Editing a nanobody against a DUF86 domain protein

A tyrosine sits on a loop between helices of the target, a DUF86 domain-containing protein from Micrococcales. Near it in the sequence are an isoleucine and several acidic residues, while the flanking helices mix hydrophobic side chains with positively charged ones. The binder is a 115-residue nanobody, numbered sequentially rather than by an antibody scheme. Nothing here was measured: all structures and outcomes are computed predictions.

Target: MRLESAKLLWDASEAAKAVRTFTEDVTRDQFFADLLLRSAVERQLEVLGEALVRLRRDDLETAGRIPDLRKIIGMRNVIAHEYGDIDYETVWVVVTKYIGPLIADLDRLLAEADSPTDPIKLGSP

Starting binder: QVQLVESGGGLVQAGGSLRLSCAASGFTGSIVVPAWYRQAPGKEREWVAAIRLSTGSTKYADSVKGRFTISRDNAKNTVYLQMNSLKPEDTAVYYCYVLSEDMYWGQGTQVTVSA

In the starting model, the binder's CDR1 and CDR2 loops face target D85, I86 and E89, and its framework W47 meets that tyrosine, Y83. CDR3 lies along the helices, reaching target K71 and T90 through Y98. Each design is compared with the reference, meaning the best design so far. Edits always refer to the binder.

As for V32Y, D102F and M103V, the binder is predicted to end up binding far worse, with no reliable pose. In the reference, binder D102 forms salt bridges with target K71 and K97 and a hydrogen bond with Y98, which phenylalanine cannot supply. Binder M103 rests among target T90, V94 and Y98, and V32 touches E89. Any of these edits could contribute.

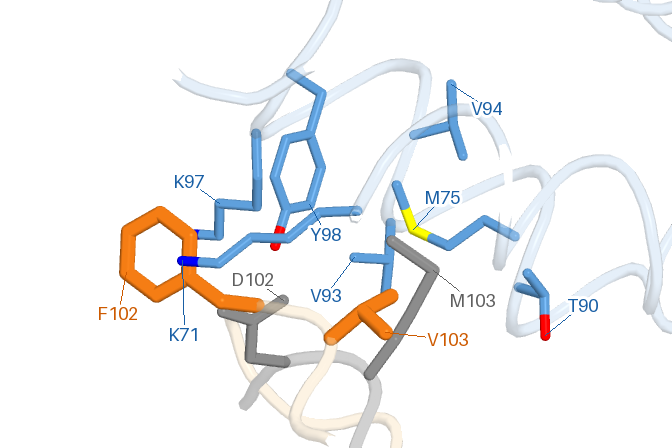
M103V and D102F near target K71, V94, K97 and Y98, with old side chains gray, new ones orange and target residues blue. Only one of the repeated predictions is pictured each time, with dashes for its possible hydrogen bonds; the discussion ignores those that don't recur across predictions.

The way I see it, K59W, L99K and D102S together are a large predicted loss for binding. The model finds no convincing placement. Binder K59 gives up the charge that paired with target D85, and D102 the charge that paired with the target lysines, so weaker electrostatic attraction is a plausible cause.

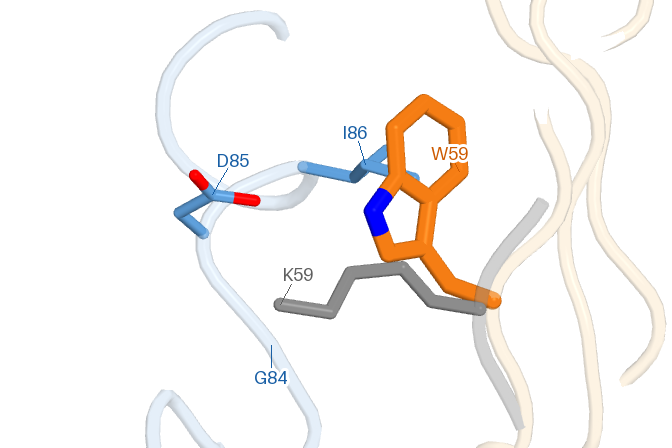
K59W, laid onto the earlier pose, near target D85 and I86.

The V33F, D102N and M103S variant is expected to engage the target far less strongly than the reference. Its position is uncertain. Asparagine keeps aspartate's shape without its charge, serine offers little of methionine's hydrophobic surface, and phenylalanine adds bulk where binder V33 met target I86 and E89.

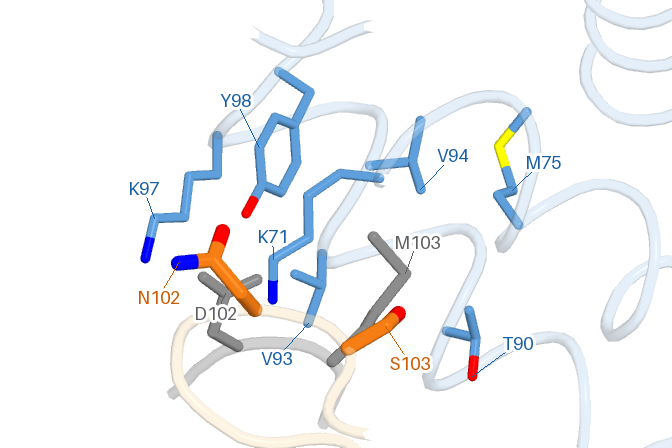
M103S and D102N, laid onto the earlier pose, near target K71, V94, K97 and Y98.

As for V32F alone, modelled binding is worse. The valine rested against target E89, and the variant has no dependable pose. This position may have little tolerance for a larger side chain.

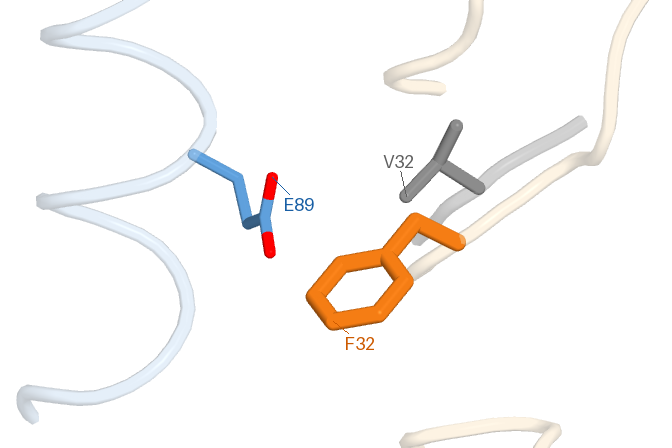
V32F beside target E89.

I read L99I as a predicted gain, and it becomes the reference. Isoleucine keeps the leucine's contacts with target E89 and T90 but leaves V93, which binder M103 picks up while releasing target M75. Branching closer to the backbone may let these neighbours fit together better.

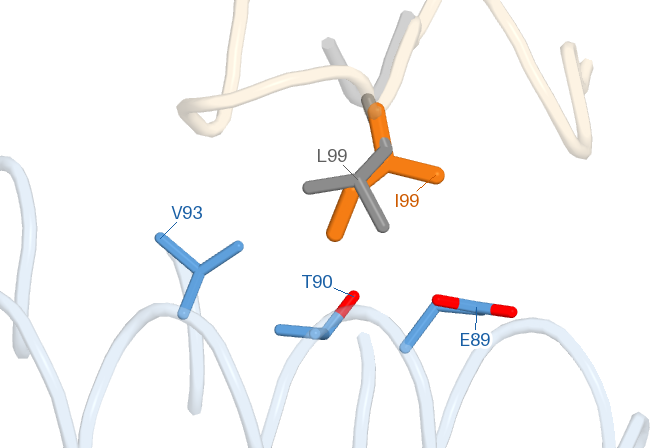
L99I with target E89, T90 and V93.

The Y97F variant engages the target less strongly than the reference in the prediction. The binder's ring still touches target V78, but loses I86 and the hydrogen bond to T90. Only a hydroxyl is removed, which suggests that this bond helps seat the ring.

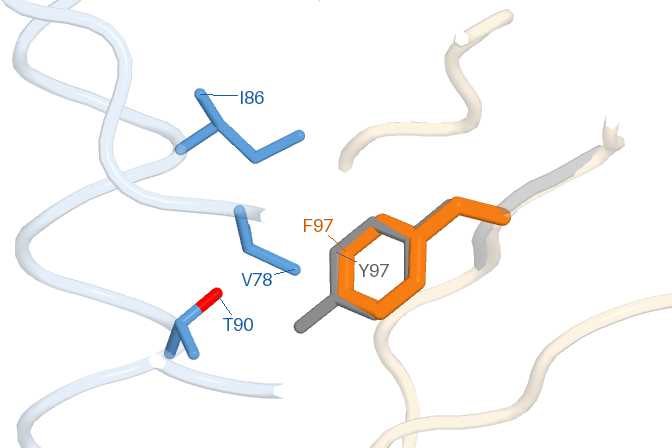
Y97F with target V78, I86 and T90.

As for V33N, M103F and Y104D, computed binding is far worse. These edits put a polar group where the binder touched target I86, a rigid ring in place of the methionine near V94, and an acid near K71. With no trustworthy pose, the contacts cannot explain the result.

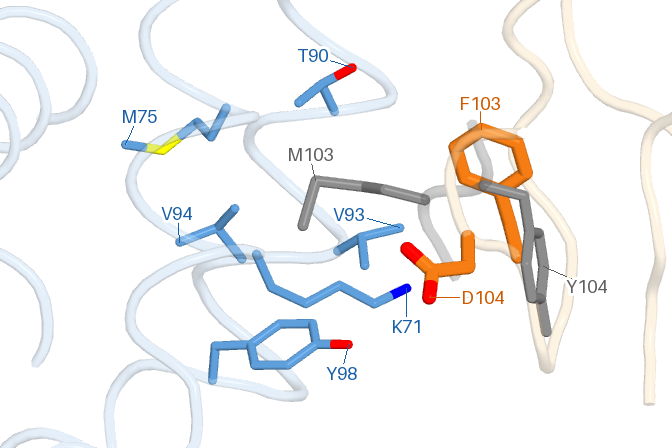
M103F and Y104D, laid onto the earlier pose, near target K71, V94 and Y98.

To my eye, V33N, S57V and Y104D are a large predicted loss. Binder S57 only grazed target Y83, and Y104 only grazed K71, so the clearest contact at stake is V33 against target I86. Again the pose is unresolved, and no single edit can be blamed.

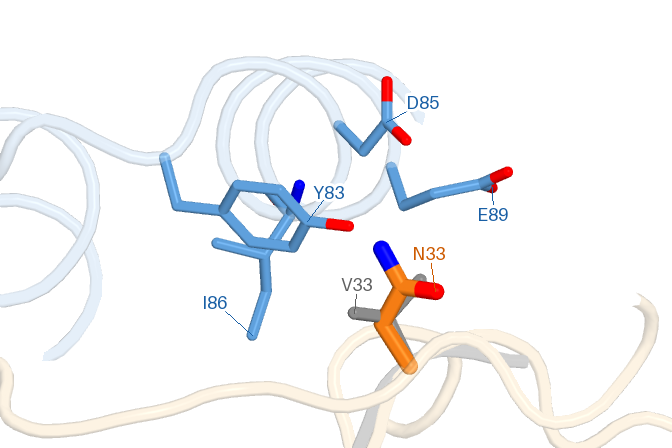
V33N, laid onto the earlier pose, near target Y83, D85, I86 and E89.

The V32F, V33L and E101G variant is modelled as engaging far less strongly than the reference. Binder L33 spreads across target Y83, D85 and I86, and the backbone of G101 hydrogen-bonds to target K97. However, position 32 leaves E89, binder R52 loses its salt bridge to E89, binder R45 leaves N77, and M103 loses its backbone bond to K71. New local contacts apparently fail to offset losses across the interface.

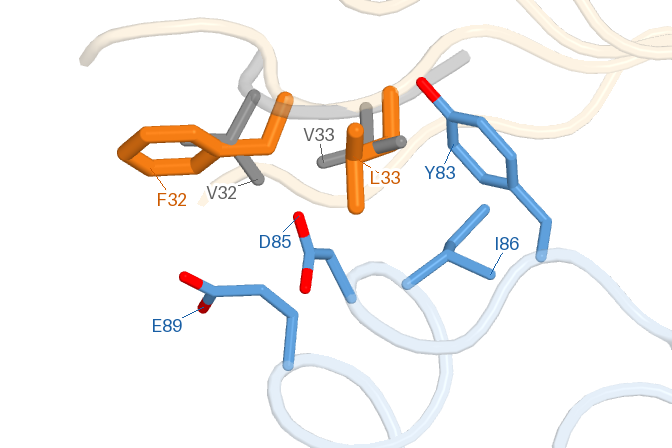
V33L and V32F with target Y83, D85, I86 and E89.

As for A35S, E101K and Y104N, the binder is expected to end up binding far worse. All three original residues made only glancing contact, yet no firm pose emerges. The new lysine might be repelled by nearby target K97, but the contacts leave the cause open.

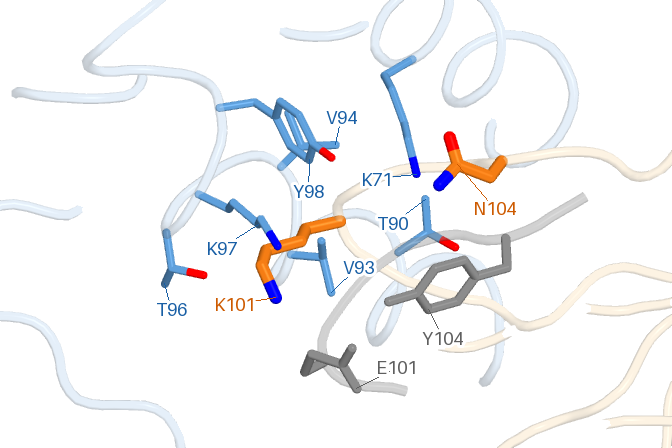
E101K and Y104N, laid onto the earlier pose, near target K71, V93 and K97.

The way I see it, V32I, D102Q and Y104N are a large loss in computed binding, with no settled pose. Glutamine can form hydrogen bonds but cannot replace the aspartate's salt bridges to target K71 and K97. The extra bulk beside target E89 may also count.

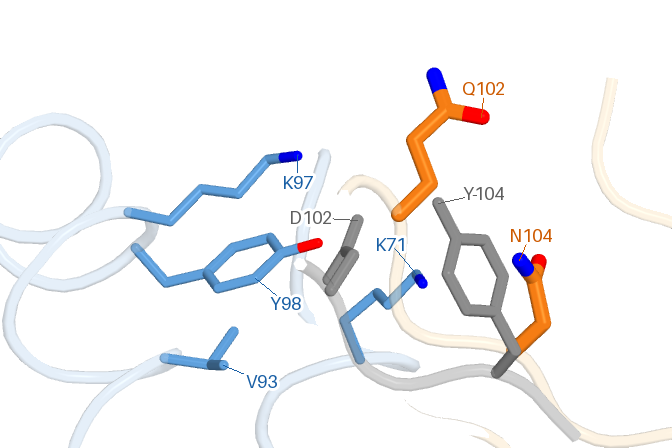
D102Q and Y104N, laid onto the earlier pose, near target K71, K97 and Y98.

The R52K, Y97S and D102Y variant is predicted to engage far less strongly than the reference, and cannot be placed reliably. Lysine keeps the charge with which binder R52 bridged target D85 and E89, though not its broad bonding group. Serine removes the ring that lay against target V78, and position 102 again loses its acid.

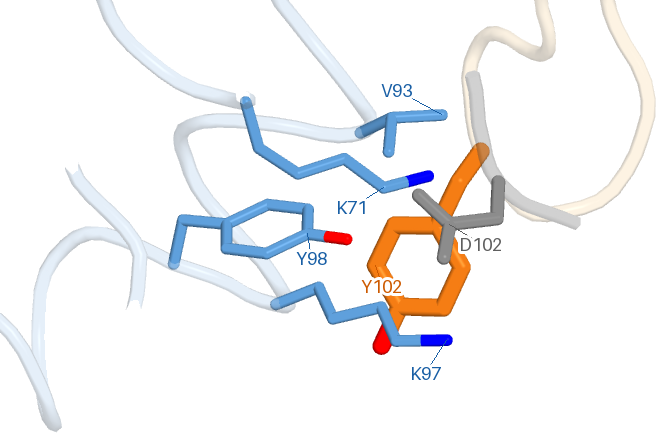
D102Y, laid onto the earlier pose, near target K71, K97 and Y98.

As for R52L, predicted binding is worse. Where arginine formed salt bridges with target D85 and E89, leucine only brushes them. Binder V32 also loses target E89, and I99 loses T90, so the arginine probably steadies its surroundings as well.

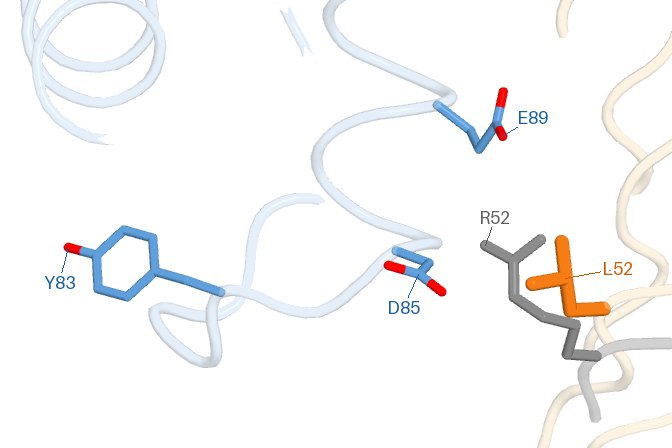
R52L with target Y83, D85 and E89.

I count V33L, I99E and E101L as a large predicted loss. No credible pose results. Binder I99 lay against target E89 and T90, so glutamate there would bring like charges together, one possible cause among these edits.

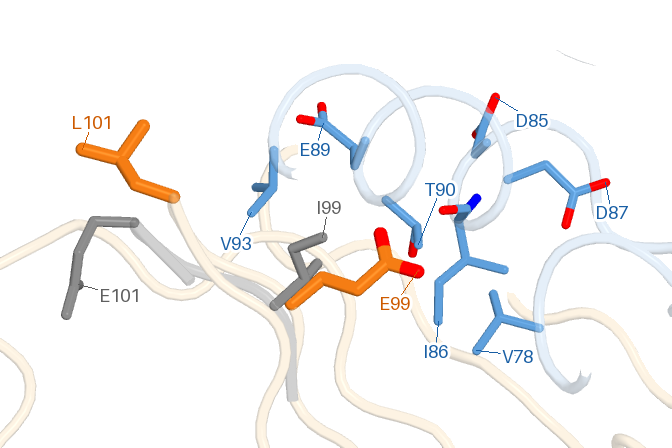
E101L and I99E, laid onto the earlier pose, near target E89, T90 and V93.

The V32R, D102Y and Y104Q variant is expected to engage far less strongly than the reference. Arginine could in principle pair with target E89, but no clear pose supports that. The design also gives up both the compact valine and the acid that paired with target K71 and K97.

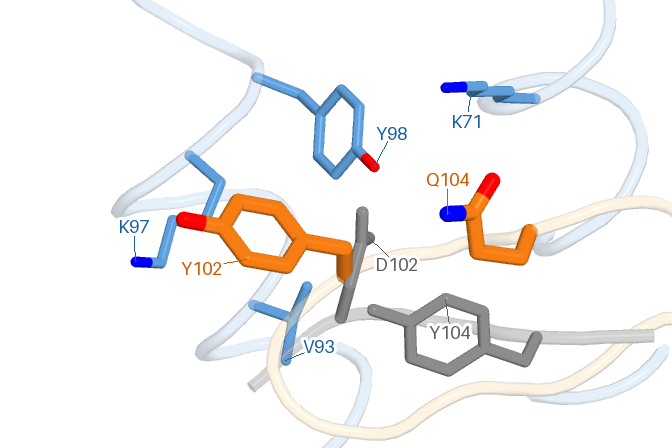
D102Y and Y104Q with target K71, K97 and Y98.

As for P34A, T58I and I99V, modelled binding is better, and all three carry forward into the reference. Positions 34 and 58 make no consistent target contact before or after, while V99 keeps target E89 and drops T90. Binder V33 gains E89 and R52 gains I86, although R52 also nears the like-charged target R28 and binder R45 leaves N77. These contacts do not clearly explain the gain; replacing proline may let CDR1 settle differently.

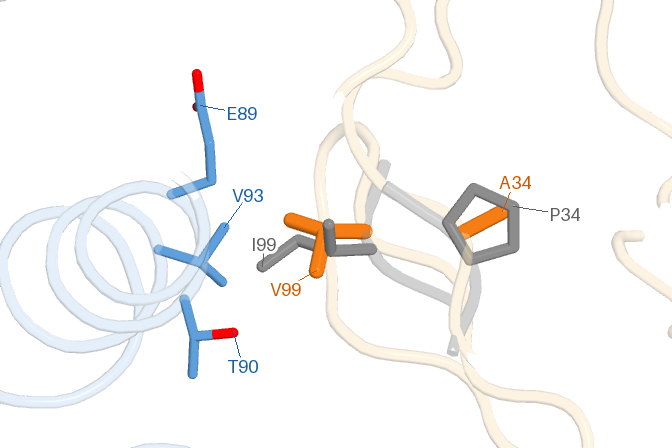
I99V and P34A with target E89, T90 and V93.

The way I see it, V33N, M103F and Y104D on this reference are a predicted gain, and they are kept. Binder N33 trades target I86 for a hydrogen bond to D87, and D104 forms a salt bridge with target R70. F103 retains the methionine's contacts, including the backbone bond to K71. Binder R52 moves away from R28 and now bridges target D85 and D87, while binder W47 gains H81, Y37 loses V78 and A50 loses I86. These same edits fared far worse before P34A, T58I and I99V, so their effect evidently depends on the background.

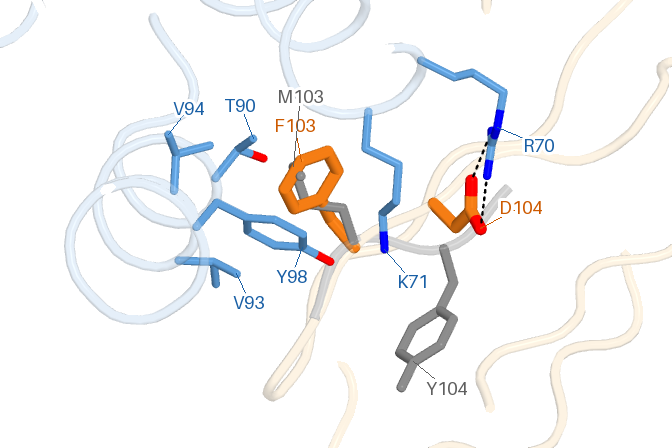
M103F and Y104D with target R70, K71, V94 and Y98.

The R52F, S54N and Y97R variant is computed to engage far less strongly than the reference, without a secure pose. Binder S54 only skimmed target E89, so likelier causes are losing the arginine's salt bridges to D85 and D87, and putting a charge where the tyrosine met target V78 and T90.

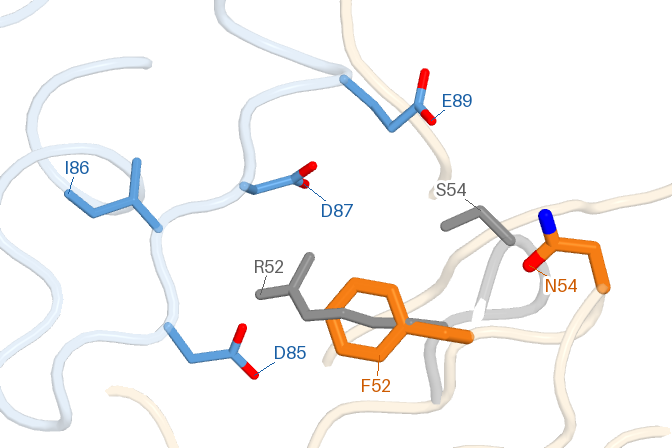
R52F and S54N, laid onto the earlier pose, near target D85, D87 and E89.

The best design overall carries V33N, P34A, T58I, L99V, M103F and Y104D. It is predicted to bind far better than the start, though its modelled interface is only moderately certain.

Final binder: QVQLVESGGGLVQAGGSLRLSCAASGFTGSIVNAAWYRQAPGKEREWVAAIRLSTGSIKYADSVKGRFTISRDNAKNTVYLQMNSLKPEDTAVYYCYVVSEDFDWGQGTQVTVSA

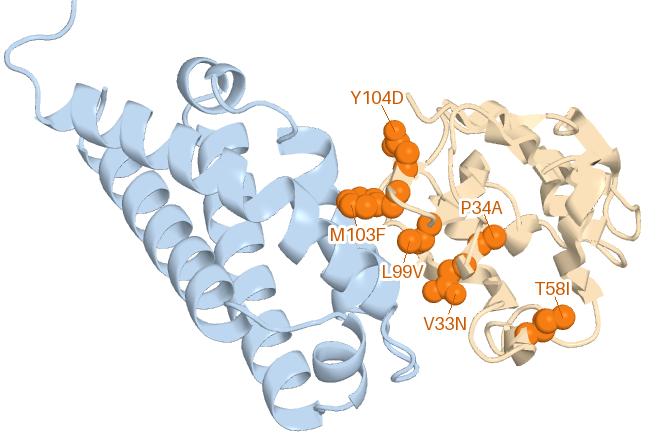
The final complex, with the target pale blue, the binder pale orange and side chains that differ from the start as orange spheres.

The predictions favor a binder that matches charges on both sides of a hydrophobic patch. The target's acidic loop, at D85 and D87, suits arginine at binder position 52, with lysine at 59 alongside. Target K71 and K97 suit aspartate at 102; every design replacing it fared far worse, though always with other edits. Between them, the models favor tyrosine at 97 with its hydroxyl bonded to target T90, a compact branched residue at 99, and a large hydrophobic one at 103 against target V93, V94 and Y98.

Asparagine at 33 and aspartate at 104 add polar contacts to target D87 and R70, but were favored only together with phenylalanine at 103, in the background carrying A34, I58 and V99. The predictions argue against enlarging binder V32, removing the hydroxyl at 97 or stripping the charge from 52 or 102, and, less directly, against charged residues at 99.